# Designing a minibinder against ent-copalyl diphosphate synthase

The target is ent-copalyl diphosphate synthase from Mesangiospermae, possibly just one domain of the enzyme.

Target sequence: MVGDVRAMLRRMGDGEISISAYDTAWVALVKNTDGSGGPRFPSSLQWIVDNQLPDGSWGDAVTFSAHDRMINTLACVIALKSWTIYPDSCSRGLAFIRENMWRLREEEAELMPIGFEVAFPSLLDIAKALELEIPYGDPSLQEIDAKRNLKLKRIPRDVMHEVPTTLLHSLEGMPGLEWDRLLRLQCSDGSFLFSPSAFAAMQTGDDNCWVQPICGLGSDN

Starting binder sequence: SMTLDELIETIIEIVEEYGDEYDSEELAWIVDLEVGIEVLERFFPKEQIKPILYKIINFIKRKKREQ

Predicted complex (target, then binder):
């Protein structure tokens, strides 16, 4: 077993780094704190429009996963709708979501992006508030929401507020966060483990503007 | 200091102990908490730790089904 795992890790190489449409969409939601009300990172909105796939979705163009395409597409559609821009791109993304939601029931759990079950229902709540036309009653979505609620009860919230953990990478679906404590959890090199989407979620729900994005993916200013 | 083989053995043990109750994402949380981020970042880039643990855990589960 150990040798097989080591061989699998060797085949992965140095890892592949690509711009995440999901993270970019979250960054695109960040508003200016100077009272202008415009997007703080407008290049993220331009990237979203420039990287829509031919079928109207966003996500991994090489390897198809229904869960990947669904969460990336929903996040991008939310970003475009929130700023009331590019309605044709938004409509194409919504069409993809409606036409392909059935695939979520048939895809193997191993293909599901990590964090999907916690993050995706939070995006659906935002989409519903924006009145996006999505089949919210689909049985697949009810199963995902039930799994989310179970996982939220299992998250070790006391520990995640005391020491740096990989849970800091995916905060944008978690209610009841103590941001003053989380912002003290610097790594030894002064960096934070927050993903671009976790940083964006903190800034969209808070007037605190002392924190800057640190991740290079999707926030290149 | 922990070696990569010792890390892999630790992950295998966690999957054997908790794999019937917890899914692969939850098992990745357990590995993270038991090993610690400072140890894990010696082997993997910080932003890749969570996805890599998830892939390792899924690989172990699949291999155990195949025997």

All structures and binding effects described here were predicted by computer, and none was measured in a laboratory.

## 1. W29F and I37A

The first mutant shrank two hydrophobic side chains. W29, in the binder's second helix, lay against target K151, R154, I155 and L167, while I37, in the third, touched target P164 and L193.

Computed binding went down. F29 shifted toward target P156 and T165, keeping L167, and A37 hardly reached its old partners. The shortened side chain at 37 may have left hydrophobic surface uncovered, though either replacement could have contributed.

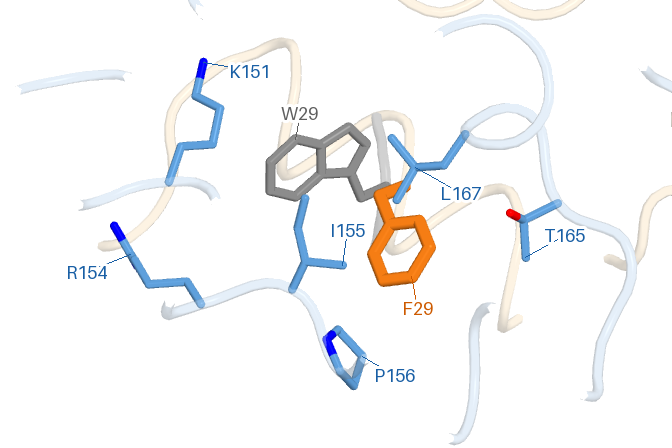
W29F near target K151, R154, P156 and L167, with the old side chain in gray, the new one in orange and target residues in blue. Each close-up shows one of several predicted models, with close polar atoms joined by dashes; the text goes by what most predictions agree on, which may be fewer bonds.

## 2. D32E and K46E

Binder D32, in helix 2, hydrogen-bonded to target T166, including its backbone, and touched T165. Binder K46, in helix 4, formed a salt bridge with target D189 and contacted L193.

Predicted affinity was essentially unchanged, so the starting design remained the running best. E32 preserved the hydrogen bonding, while E46 gave up the salt bridge and leaned on target F192. That charge pair appeared dispensable.

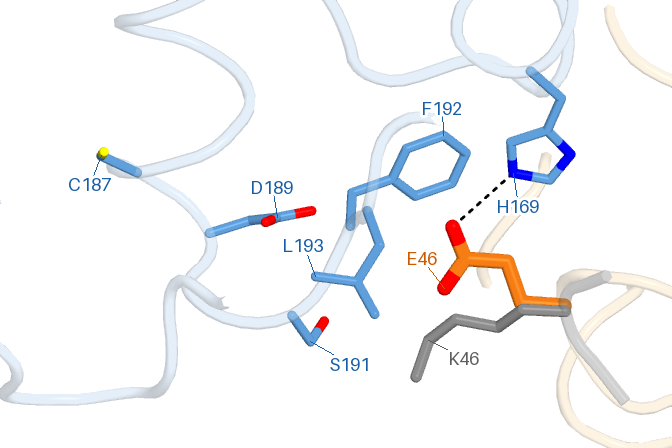
K46E beside target D189, F192 and L193.

## 3. E21Q and D23Y

This mutant removed two acids. E21, in binder helix 1, only grazed target R154. D23, in the following loop, formed salt bridges with target K147 and K151, despite sitting near the acidic E117.

The calculation strongly disfavored it and found no reliable binding arrangement. Tyrosine cannot supply the negative charge that suits those lysines, a plausible explanation, although E21Q was not tested separately.

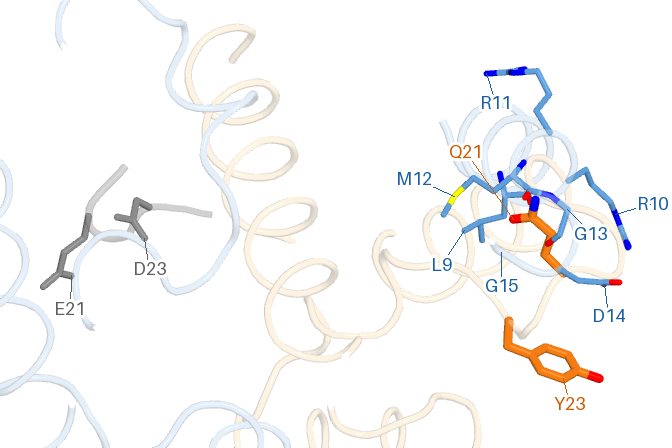
D23Y and E21Q, with the mutant overlaid on the earlier pose and target residues L9 through G15 drawn.

## 4. I8L, W29D and L33Y

Binder I8, in helix 1, rested on target V2, V5 and R6. In helix 2, W29 covered the patch including target K151 and L167, and L33 met target P156 and V159.

Computed binding stayed about level, and nothing was carried forward. L8 additionally reached target L9, D29 hydrogen-bonded to target T166 and touched L167, and Y33 had no lasting partner. The new contacts may have offset the losses; tryptophan at 29 was apparently not essential.

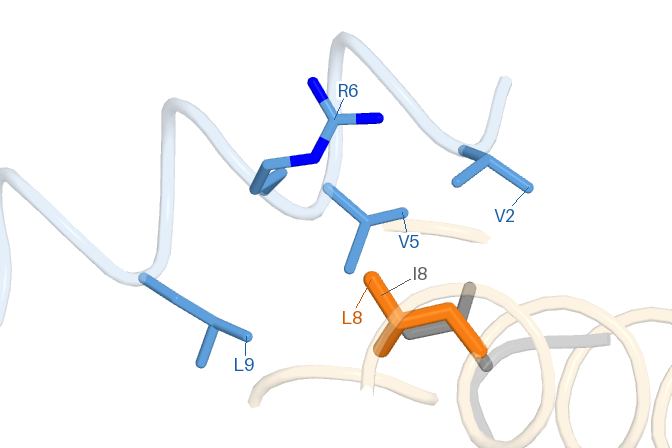
I8L among target V2, V5, R6 and L9.

## 5. L4F, L33Y and K55F

Three aromatic rings went in together. Binder L4, in helix 1, had brushed target R6 and L9, L33 had touched target P156 and V159, and K55, in helix 4, had lain along target M12.

This was a much poorer predicted binder, with no dependable placement on the target. Since L33Y had been tolerated in the previous combination, suspicion fell on the phenylalanines, which may have crowded the target's first helix.

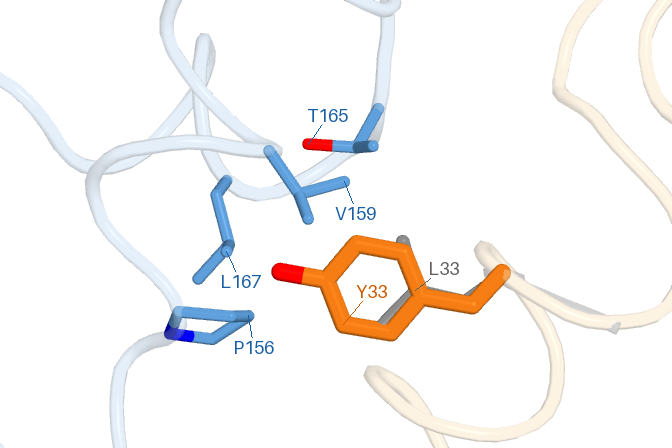
L33Y with target P156, V159, T165 and L167.

## 6. D5R, D32F and K46E

Binder D5, in helix 1, touched target V2 and paired with R6. D32 hydrogen-bonded to target T166, and K46 paired with target D189.

Predicted affinity decreased sharply, and the complex could not be modelled with confidence. K46E had been tolerated earlier, making the other replacements likelier causes. Arginine at 5 would face another positive charge, and phenylalanine at 32 has no group to replace aspartate's hydrogen bonding.

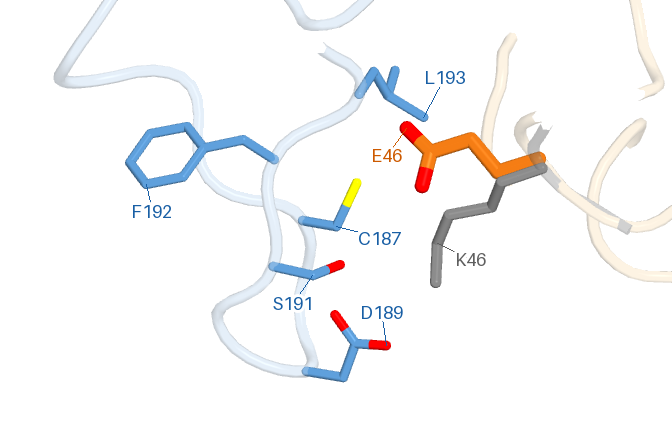
K46E near target D189, F192 and L193, with the mutant overlaid on the earlier pose.

## 7. D32H and I49V

Both replacements bordered target T166, which binder D32 hydrogen-bonded to and binder I49 touched from helix 4.

The modelled interaction got weaker. V49 kept its contact, and H32 still bonded to T166 but no longer to its backbone. Binder W29 also lost touch with target K151 and R154. A ring at 32 may have seated helix 2 less well than an acid did.

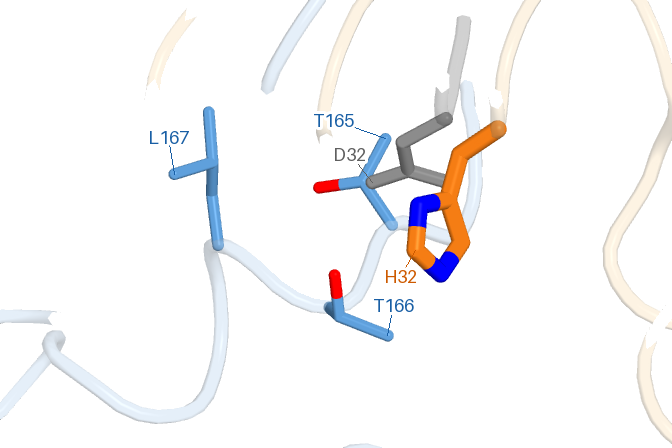
D32H beside target T165, T166 and L167.

## 8. I12F, D32F and I49L

Binder I12, in helix 1, sat against target M1 and V2. D32 and I49 both met target T166, the former through hydrogen bonding.

Computed binding went down steeply, leaving no trustworthy pose. This echoed the earlier mutant containing D32F and suggested that a nonpolar ring suited the site poorly, though the other replacements may have shared the blame.

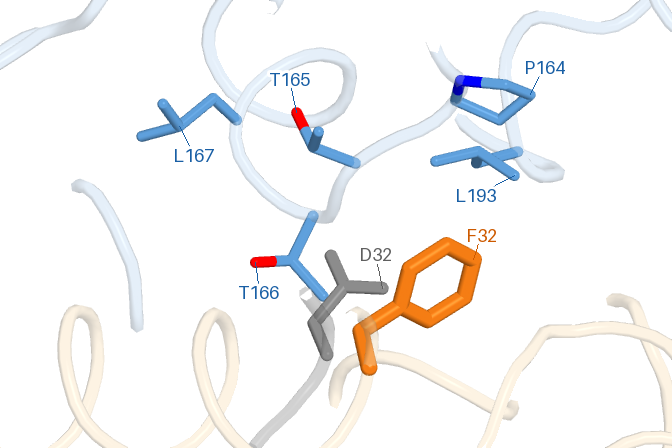
D32F near target P164, T165, T166 and L167.

## 9. E9D, I12E and D23N

In binder helix 1, E9 touched target V2, and I12 touched target M1 and V2. Loop residue D23 paired with target K147 and K151.

The mutant was heavily disfavored by the calculation, and its position on the target was uncertain. Glutamate at 12 would bring charge to a greasy patch, while asparagine at 23 would keep aspartate's shape but lose its charge. Either could have been costly.

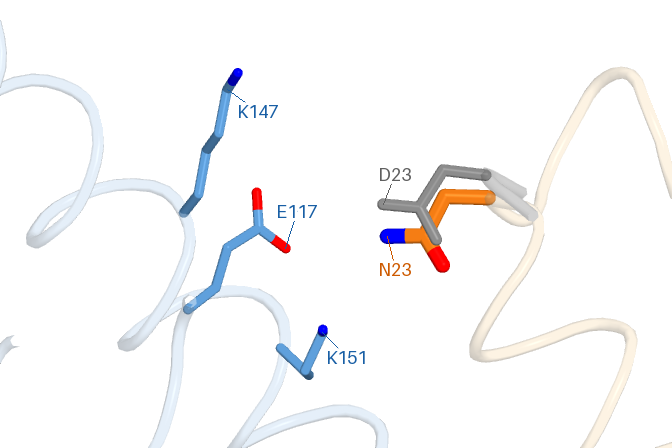
D23N with target E117, K147 and K151.

## 10. I8G, I49L and K50F

Binder I8 contacted target V2, V5 and R6. In helix 4, I49 touched target T166, and K50 lay between target I114 and T166.

The modelled interaction was about as strong as before, and the starting design stayed the running best. G8 lost its contacts, L49 kept T166, and F50 added target H169 to lysine's old partners. Gains and losses may have balanced, or these positions may simply have been forgiving.

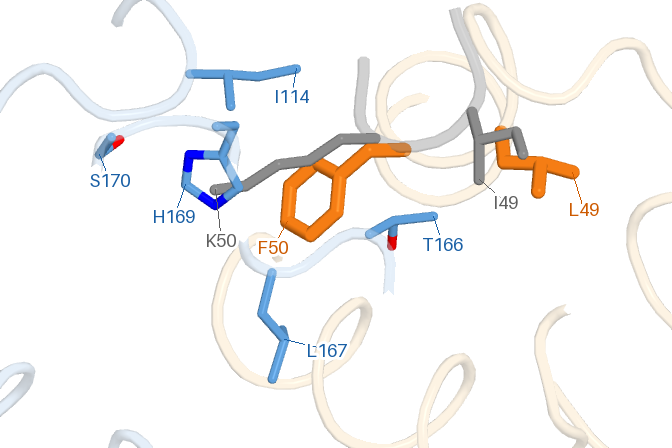
K50F and I49L near target I114, T166 and H169.

## 11. I37F, E41Q and K50A

In binder helix 3, I37 touched target P164 and L193, while E41 had no consistent partner. K50, in helix 4, contacted target I114 and T166.

Predicted affinity increased, and this mutant became the running best, with all three replacements carried forward. F37 spread across target P164, T165, T166 and L193, A50 met target T166 and H169, and Q41 remained unengaged. The broader ring plausibly filled the site better, but its contribution was not isolated.

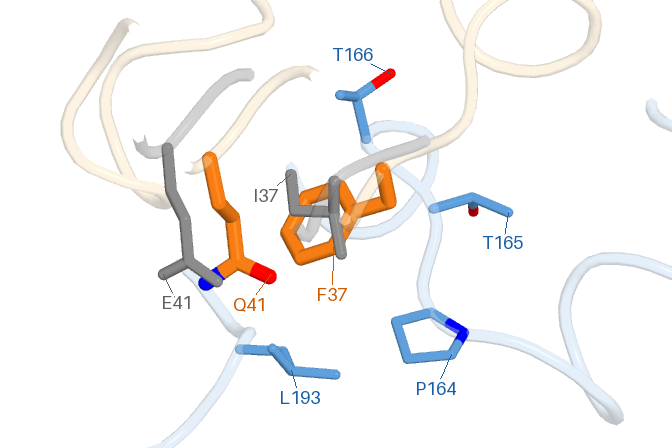
I37F and E41Q with target P164, T165, T166 and L193.

## 12. Y22K and R65Y

Binder Y22, in the loop before helix 2, lay against target R154. R65, near the end of helix 4, formed a salt bridge with target E110.

The result was a poorer predicted binder than the running best. K22 placed a positive charge beside R154, and Y65 made no persistent contact. Repulsion from the arginine was a likely cost, perhaps compounded by the missing salt bridge.

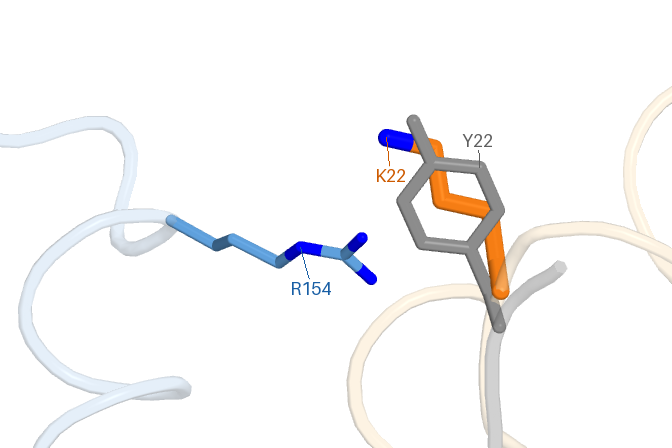
Y22K next to target R154.

## 13. D5A, A50I and F59W

Binder D5 paired with target R6, A50 touched target T166 and H169, and F59, in helix 4, rested on target D4, V5 and M8.

Computed binding went down. I50 added target I114 and W59 added target M1, but A5 lost the salt bridge, and binder I60 separated from target V5. The extra bulk apparently did not repay those losses.

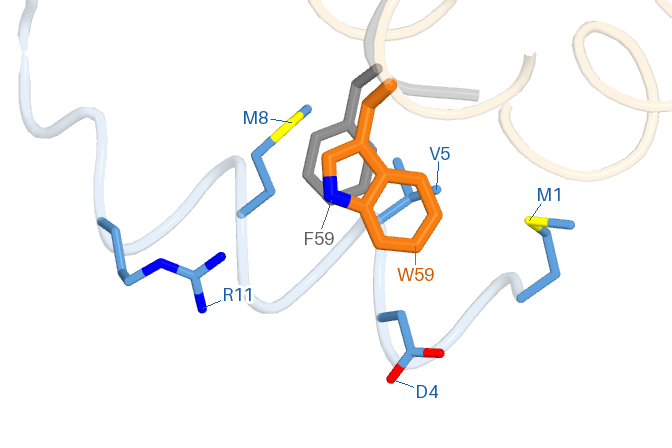
F59W among target M1, D4, V5 and M8.

## 14. D32Y and R65Y

Tyrosines replaced binder D32, which hydrogen-bonded to target T166, and binder R65, which paired with target E110.

The modelled interaction got much weaker. Y32 reached target L167 and still bonded to T166, though not to its backbone, and Y65 was again unengaged. Binder F37 also lost target T165 and T166. With R65Y common to this and the milder decline in mutant 12, the ring at 32 looked particularly disruptive.

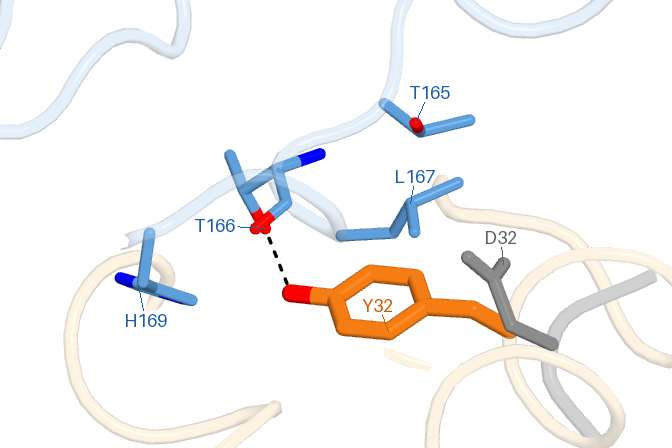
D32Y beside target T165, T166 and L167.

## 15. L4M, D23E and E26F

Binder L4 lightly touched target R6 and L9. D23 formed a salt bridge with target K151, and E26, in helix 2, contacted that lysine and paired with target R154.

Predicted affinity decreased greatly, and no convincing complex emerged. E26F removed an acid from a basic patch. D23E preserved its charge, so any harm there would more likely have come from its extra length.

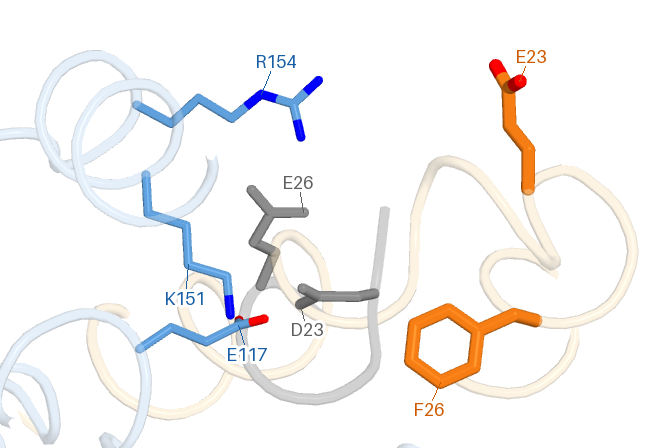
D23E and E26F near target E117, K151 and R154, with the mutant overlaid on the earlier pose.

## 16. K46Q and Y54K

Both replacements fell in binder helix 4. In the running best, K46 touched target C187, paired with D189 and hydrogen-bonded to S191. Y54 bonded to the backbone of target M112 and rested on I114.

The calculation favored this mutant, which became the running best with both replacements kept. Q46 contacted target H169 and F192 and hydrogen-bonded to the latter's backbone. K54 retained tyrosine's partners, added a bond to the backbone of target A109 and touched E110. These flexible donors may have fitted the exposed backbone better, even though binder R65 lost its salt bridge.

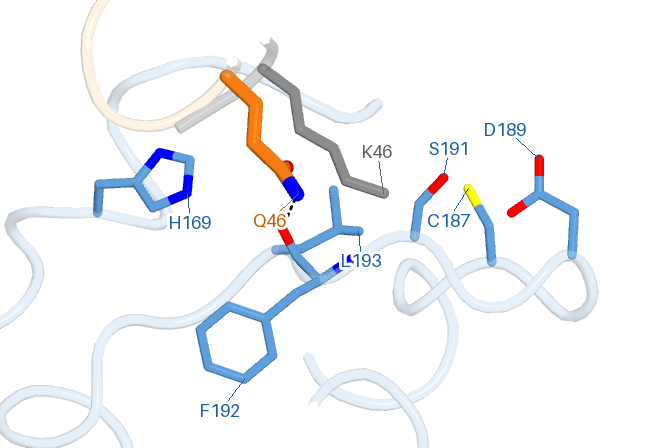
K46Q with target H169, D189, S191 and F192.

## 17. F37I and E47Q

Binder F37 now covered target P164, T165, T166, H169 and L193, whereas E47, in helix 4, only skimmed target H169.

Computed binding went down. I37 reached just P164 and L193, and Q47 stayed marginal. With so little changing at 47, the result supported the idea that the phenylalanine's wider coverage mattered.

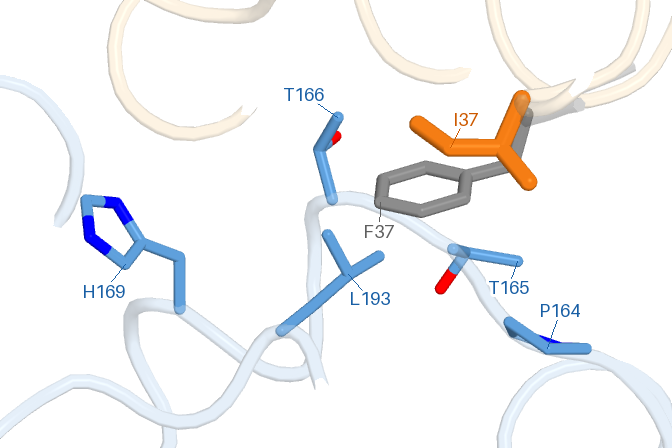
F37I against target P164, T165, T166, H169 and L193.

## 18. E26Q and Q46L

Binder E26 formed a salt bridge with target R154 and touched K151. Binder Q46 contacted target H169 and hydrogen-bonded to the backbone of F192.

This mutant was a far poorer predicted binder. Q26 held R154 through a hydrogen bond instead of a charge pair, while L46 touched target H169 and L193 without bonding to the backbone. Binder K54 also lost its bond to target A109. Weakened polar contacts at both ends of the site probably added up.

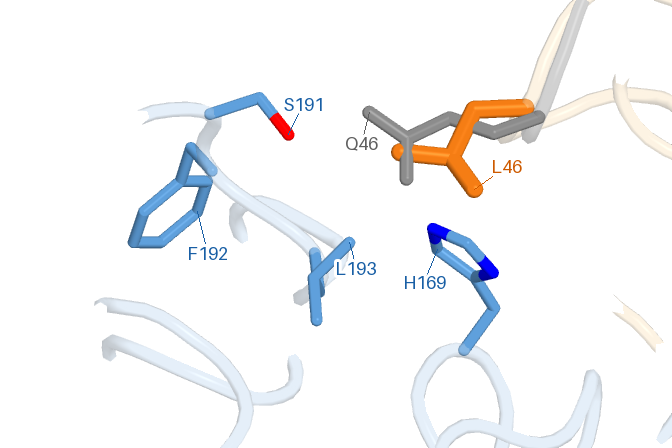
Q46L near target H169, F192 and L193.

## The overall best design

Mutant 16 was the best overall, and a far better predicted binder than the starting design. It carried I37F, E41Q, K46Q, K50A and Y54K, and its interface was modelled with confidence.

Final binder sequence: SMTLDELIETIIEIVEEYGDEYDSEELAWIVDLEVGFEVLQRFFPQEQIAPILKKIINFIKRKKREQ

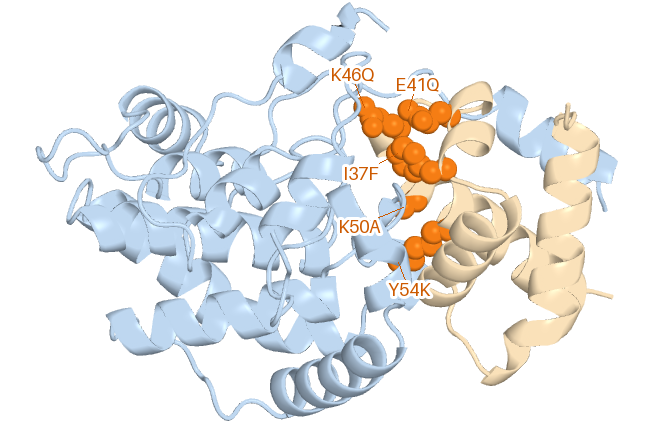
The final complex, with the target in pale blue, the binder in pale orange and side chains that differ from the start as orange spheres.

## What this target wants

The predictions favored an acid at binder position 32, aspartate or glutamate, bonding to target T166 and its backbone. Every mutant with a ring there fared worse. Nearby, they favored phenylalanine at 37, spread over target P164, T165, T166, H169 and L193. In helix 4, the preferred combination was glutamine at 46 and lysine at 54, both reaching target backbone, with alanine at 50.

Facing target K147, K151 and R154, the calculation favored keeping binder D23 and E26, and avoiding a positive charge at 22. At the target's first helix, the best design retained binder D5 opposite target R6, with binder I12, I56, F59 and I60 providing hydrophobic cover. Mutants that removed the acid at 5 or added bulky rings in this area were disfavored, while binder positions 8, 29, 33 and 49 tolerated change in some combinations. Because replacements always came in groups, these preferences are inferences about individual positions.